An arginine that follows a pair of glycines in a strongly basic loop was the most distinctive residue of the site studied here. The target was a bacterial protein containing a PadR N-terminal domain, of the kind found in transcription regulators, and the binder was a 77-residue miniprotein. All structures and effects on binding described here were computed, not measured in a laboratory.

Target sequence: MKLLTRSEEFVLLAVWRLQEDAYSLSIRDMLSEITGYEWSLGSVYTPLERLEKKRLLRSSLSNSTPERGGRKKRIYELTRLGREELLNIRAVEQQMWAGVNDAALAGGLA

Starting binder sequence: GREEFVEAARELFDRMGIETTEDELNAIYDAYKRFKKEGELTEEAFVRLLTSDDFGFSKKEAASIWRDFKDLFPEFQ

This is the structural model for those sequences.
């Protein structure tokens, strides 16, 4: 198993958080809002493609749009493998943070 | 021109994960040319276009789409 890039981890999480509304534009918007950094569609599209190739994501065209003015969107969701990988990412991150003294790290900042 | 605009717009909507028709893309080009001629190439005008019955986007979606479409305008001027 290879470590995902930071972008791939963020995209995987965004797809989970967006549930049935996870498509490239909404993912880009969520990541930009949460991280405070400007994300381009290209910076989201590449990780989406790689995660789907790794079978951590799957996608389909949505048919659940409103009758009038509705649009088909390519909706992403986590596969079982994607959910397992996300849990593993969290477990590894928790181990890395376990050695961090939060009080010392924050000392004198507030 | 139109052909380059429509191709670039199609690619952009594809990257957004939004399906569009050729008729819709041509209508966007026609509106773009009109806004440019009238000196009204603005987010407000574009959002009004995309939220119309012809396109049916929400205001939030249209504003987000504008964020990327505004970059196309300099390349085709």
């Amino acid at each position: 198993m290879k470590l995902l890039t930071r972008s791939e981890e963020f995209v995987l999480l965004a797809v989970w958080r967006l549930q049935e509304d996870a498509y490239s534009l909404s993912i880009r918007d969520m990541l930009s809002e949460i991280t405070g950094y400007e994300w381009s569609l290209g910076s989201v599209y590449t990780p989406l493609e790689r995660l789907e190739k790794k079978r951590l994501l799957r996608s389909s065209l949505s048919n659940s749009t409103p009758e009038r003015g509705g649009r088909k969107k390519r909706i992403y969701e986590l596969t079982r493998l994607g959910r397992e990988e996300l849990l593993n990412i969290r477990a590894v991150e928790q181990q890395m943070w376990a050695g961090v003294n939060d009080a010392a790290l924050a000392g004198g900042l507030a | 021109g139109r052909e380059e605009f429509v191709e670039a717009a199609r690619e952009l909507f594809d990257r957004m994960g939004i399906e569009t028709t050729e008729d819709e893309l041509n209508a966007i080009y026609d509106a773009y040319k009109r806004f440019k001629k009238e000196g009204e190439l603005t987010e407000e005008a574009f959002v009004r276009l995309l939220t119309s019955d012809d396109f049916g986007f929400s205001k939030k979606e249209a504003a987000s789409i504008w964020r990327d479409f505004k970059d196309l305008f300099p390349e085709f001027q």

In the starting model, that arginine, R71, met binder residues I18, E24, F55 and F57. The end of the binder's first helix and the following loop made backbone hydrogen bonds to the target, while its fourth helix faced target Y23, L25, R28 and D29. Each mutant was built from and compared with the reference, the best design up to that point. Mutated positions always belong to the binder.

## Mutant 1: position 18

The binder bearing I to T at position 18 underperformed the reference in the prediction. In the binder's loop, isoleucine had rested against target Y23 and R71; with threonine, no reliable complex emerged. The smaller, more polar side chain probably covered that surface poorly.

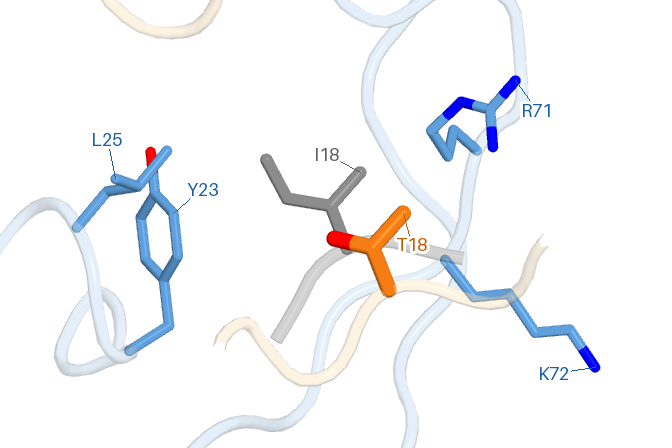
I to T at position 18 near target Y23, L25, R71 and K72, with the old side chain gray, the new one orange and the target's residues blue. Dashes in these pictures mark polar contacts in a single prediction; the text counts only contacts that most of the models share.

## Mutant 2: position 15

With R to L at position 15 applied, predicted binding was enhanced. This first-helix residue kept its backbone hydrogen bond to target S24 and gained contact with target L41 and Y45. Leucine plausibly suited that hydrophobic patch better than a charged side chain. The mutant became the reference.

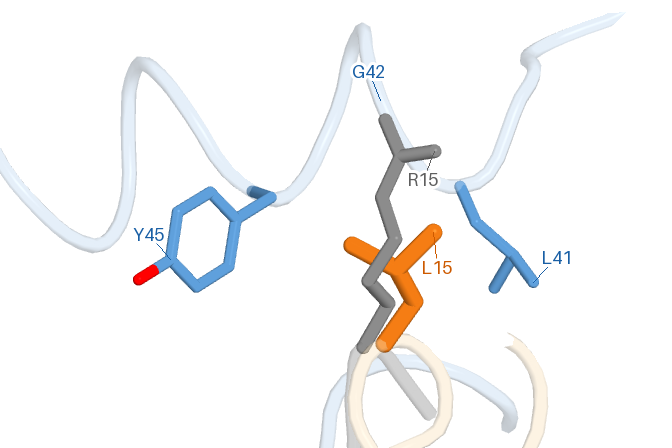
R to L at position 15, with target L41, G42 and Y45.

## Mutant 3: position 61

The model suggested that E to Y at position 61 severely hindered recognition of the target. From the fourth helix, glutamate had hydrogen-bonded to target Y23 and formed salt bridges with target R68 and K73. Tyrosine, bulky and uncharged, could not supply those ion pairs, and the mutant could not be placed with any certainty.

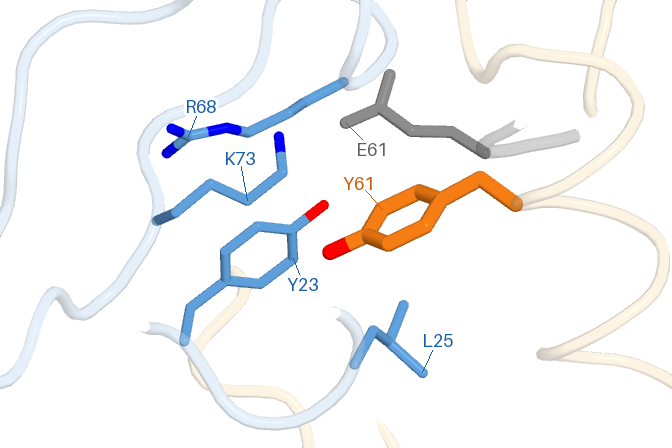
E to Y at position 61, with target Y23, L25, R68 and K73.

## Mutant 4: positions 16, 61, 67 and 68

For M to R at position 16, E to F at 61, R to K at 67 and D to F at 68 together, the predicted verdict was strongly unfavorable. No dependable binding mode was found. The mutations put a charge where methionine had touched target L25 and L41, and removed acids that had paired with target R28, R68 and K73. The loss could not be assigned to any one of them.

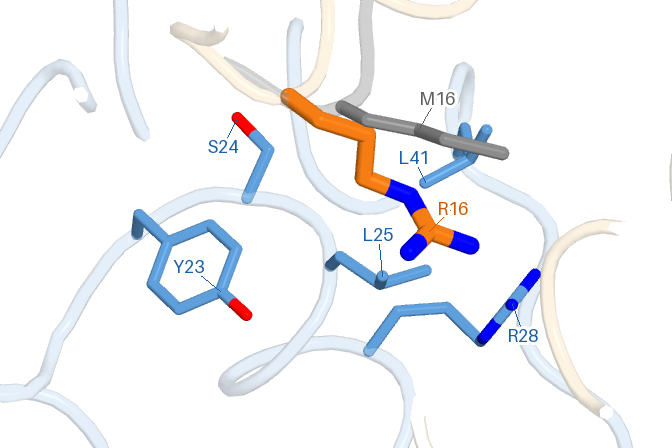
M to R at position 16, laid onto the earlier design's pose, with target Y23, S24, L25, R28 and L41.

## Mutant 5: position 16

Introduced into the reference, M to A at position 16 boosted modelled binding. Alanine, at the end of the first helix, kept the backbone hydrogen bond to target L25 and the contact with L41, but no longer packed against L25. Binder E61 and I65 now did so, while binder L15 lost L41. The smaller residue may have let the fourth helix settle closer, and it was carried forward.

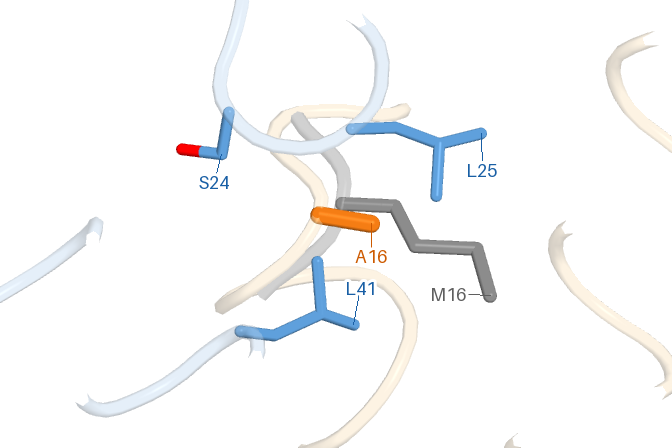
M to A at position 16, with target S24, L25 and L41.

## Mutant 6: position 64

The binder bearing S to V at position 64 was predicted to fall far short of the reference. Serine, in the fourth helix, had touched target L25 and hydrogen-bonded to target R28 and D29. Valine retained only the L25 contact, suggesting that the small side chain and its hydroxyl mattered more than added hydrophobic surface.

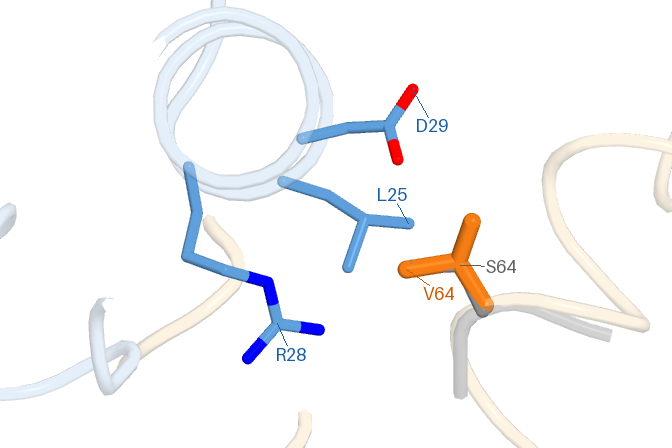
S to V at position 64, with target L25, R28 and D29.

## Mutant 7: position 18

With I to M at position 18, computed binding was reduced. Methionine still touched target Y23 but exchanged R71 for K73, and binder E61 and I65 lost contact with target L25. Together with the threonine result, this implied that the position needed isoleucine's shape as well as its hydrophobicity.

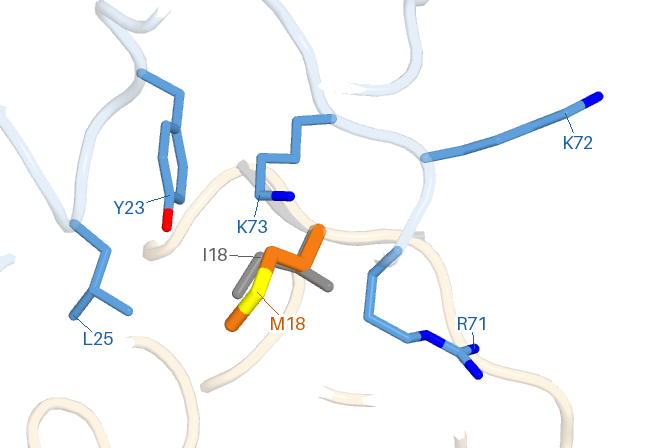
I to M at position 18, with target Y23, L25, R71, K72 and K73.

## Mutant 8: positions 24, 61 and 65

According to the model, combining E to S at position 24, E to A at 61 and I to E at 65 greatly hindered recognition. The complex was left without a trustworthy arrangement. Binder E24, in the second helix, had paired with target R71, and E61 with target R68 and K73, while I65 had touched target L25. Lost salt bridges and a new charge beside leucine could each have contributed.

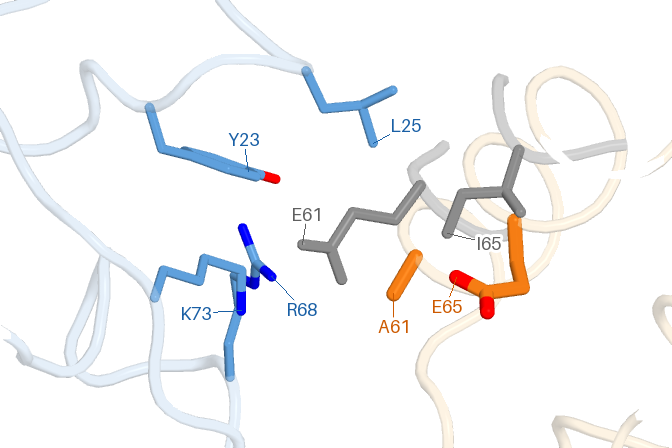
E to A at position 61 and I to E at 65, laid onto the earlier design's pose, with target Y23, L25, R68 and K73.

## Mutant 9: position 19

For E to D at position 19, the computed binding verdict was unfavorable. This loop residue kept its backbone hydrogen bonds with target R71 and K72 and still touched K72, but no longer reached target L61. Since the charge was unchanged, glutamate's extra length was probably what counted.

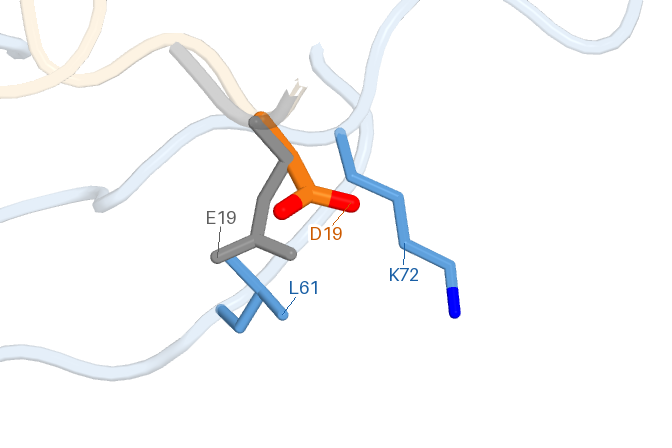
E to D at position 19, with target L61 and K72.

## Mutant 10: positions 54, 57 and 67

Placed together in the reference, D to Q at position 54, F to E at 57 and R to K at 67 impaired predicted binding. In the loop before the fourth helix, Q54 only grazed target R71, while E57 stayed against it and added a salt bridge. K67 kept the salt bridge to target D29 without arginine's closeness to the like-charged R28. These apparent gains did not explain the result, although losing the aromatic ring, or binder E61's contact with target L25, may have outweighed them.

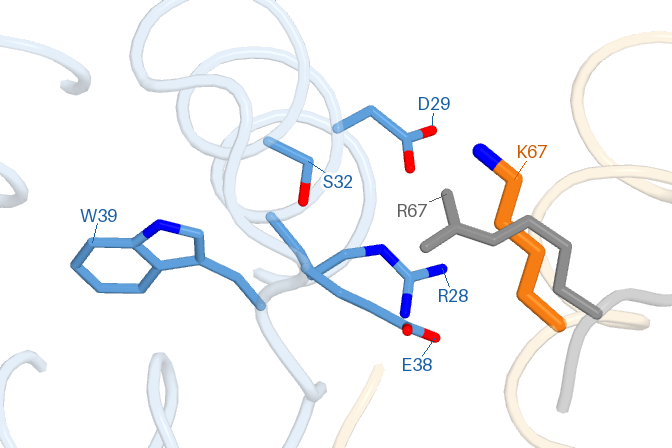
R to K at position 67, with target R28, D29, S32, E38 and W39.

## Mutant 11: position 61

The binder bearing E to L at position 61 performed far below the reference in the model. Leucine still touched target L25 but lost the polar bonds to target Y23, R68 and K73. Binder S64 also lost hydrogen bonds to target R28 and D29, and contact with target L41 passed from binder A16 to L15. As with tyrosine, the missing carboxylate was the likely cause.

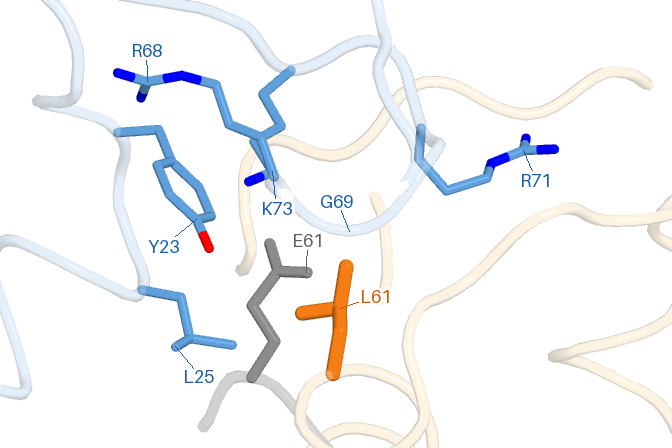
E to L at position 61, with target Y23, L25, R68, G69, R71 and K73.

## Mutant 12: positions 55, 61 and 67

With F to L at position 55, E to D at 61 and R to K at 67, binding was expected to be enhanced. L55 preserved the backbone hydrogen bond to target R71. D61 gave up target R68 but kept its bonds to Y23 and K73, and packed against Y23 as well as L25. K67 made no lasting contact, losing the salt bridge to target D29 but avoiding R28, and binder I65 drew back from L25. No single mutation could be credited, and all three entered the reference.

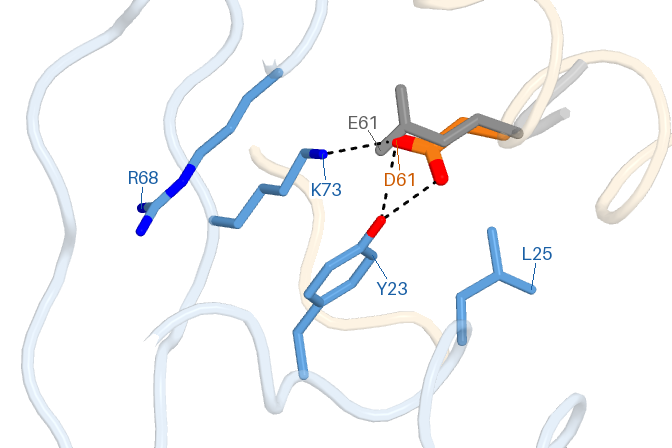
E to D at position 61, with target Y23, L25, R68 and K73.

## Mutant 13: position 68

The model indicated that D to E at position 68 hindered recognition. This fourth-helix acid still paired with target R28 and touched L41. However, binder S64 lost its hydrogen bonding to R28 and binder L12 lost L41, although I65 regained target L25. The longer side chain may have disturbed the fit around R28.

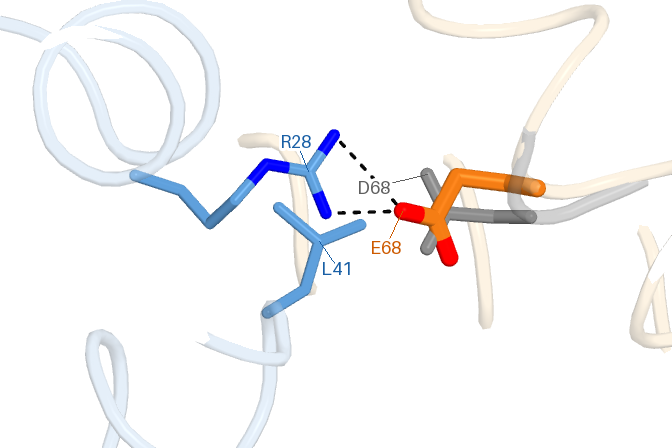
D to E at position 68, with target R28 and L41.

## Mutant 14: positions 14, 20, 43 and 60

For D to F at position 14, T to V at 20, E to K at 43 and K to R at 60, the predicted verdict was favorable. F14, in the first helix, now lay against target Y45. R60, in the fourth, formed a salt bridge with target D21 and a hydrogen bond with Y23. Neither predecessor had held a steady contact. V20 merely brushed target R71, as threonine had, and position 43 stayed out of contact. The new interactions offered a likely explanation, though none was tested alone, and the whole set was retained.

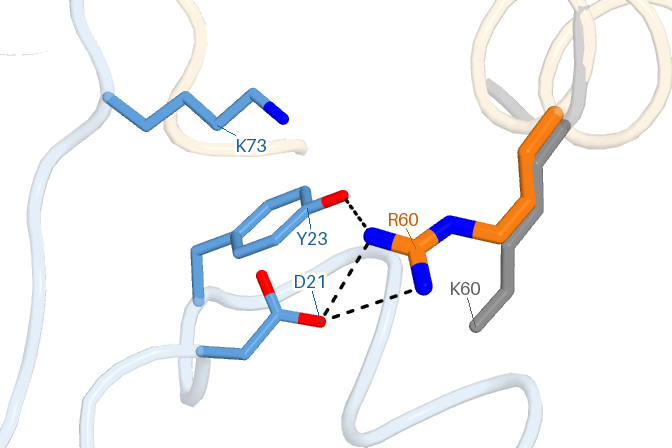
K to R at position 60, with target D21, Y23 and K73.

## Mutant 15: position 24

Swapped into the reference, E to D at position 24 did not appreciably alter predicted binding. Either acid formed the salt bridge with target R71, perhaps because the flexible arginine could accommodate both lengths. Glutamate was kept.

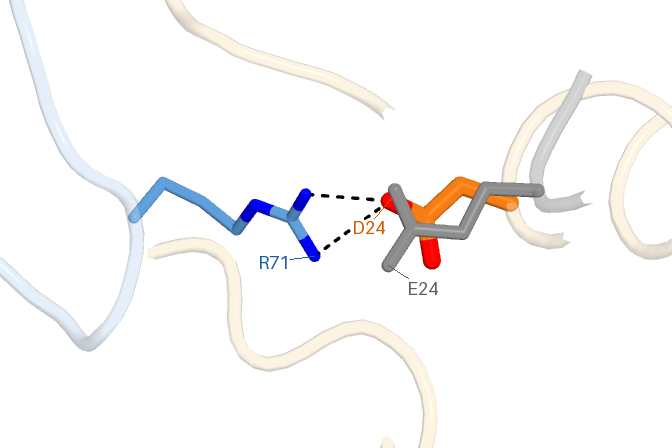
E to D at position 24, with target R71.

## Mutant 16: position 65

The binder bearing I to L at position 65 performed like the reference in the prediction. Leucine packed against target L25, which isoleucine had only skimmed, but the closer contact brought no evident benefit. Isoleucine remained.

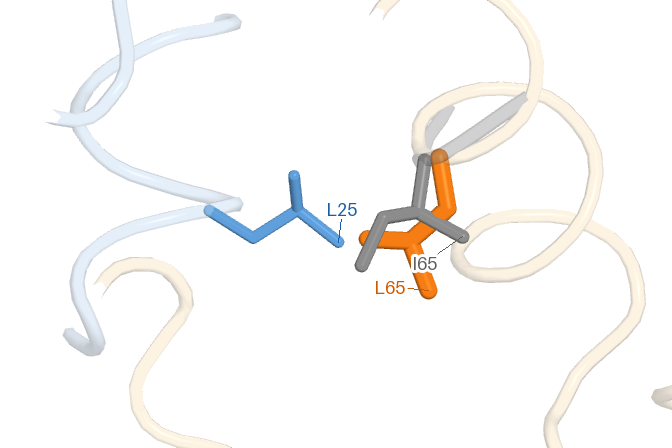
I to L at position 65, with target L25.

## Mutant 17: position 53

With D to P at position 53, modelled binding was maintained. Neither residue made sustained contact with the target, and the binder's loop apparently tolerated proline's rigidity. The mutation was not adopted.

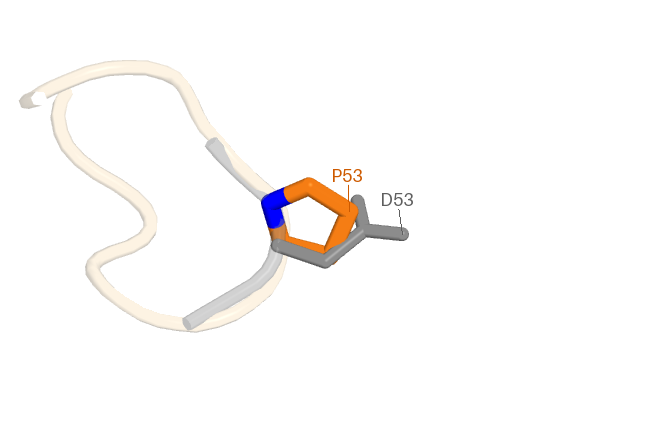
D to P at position 53, with no target residue close enough to be drawn.

## The design and its target

Mutant 14 was the best design overall. It was predicted to bind far better than the starting design, and its interface was modelled with confidence.

Final binder sequence: GREEFVEAARELFFLAGIEVTEDELNAIYDAYKRFKKEGELTKEAFVRLLTSDDLGFSKRDAASIWKDFKDLFPEFQ

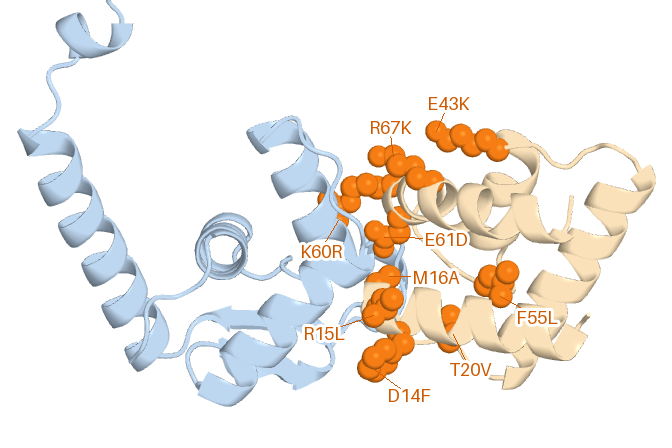
The final complex, with the target pale blue, the binder pale orange and side chains that differ from the start shown as orange spheres.

The predictions favored a binder whose residues 15 to 19 made backbone hydrogen bonds with target S24, L25, R71, K72 and R74. Within that stretch they preferred leucine at 15, a small alanine at 16, isoleucine at 18 and glutamate at 19. Binder L12, F14, L15 and A16 covered the hydrophobic patch at target L41 and Y45, while I18, F57 and an acid of either length at 24 surrounded target R71.

On the fourth helix, the predictions favored an acid at 61 facing target Y23 and K73, serine at 64 for target R28 and D29, and the short aspartate at 68 for R28. R60 extended this polar network to target D21, although, like F14, it was assessed only in combination. The changes to avoid were hydrophobic replacements at 61 or 64, which were among the most damaging in the models, followed by threonine or methionine at 18, a shorter acid at 19 and a longer one at 68.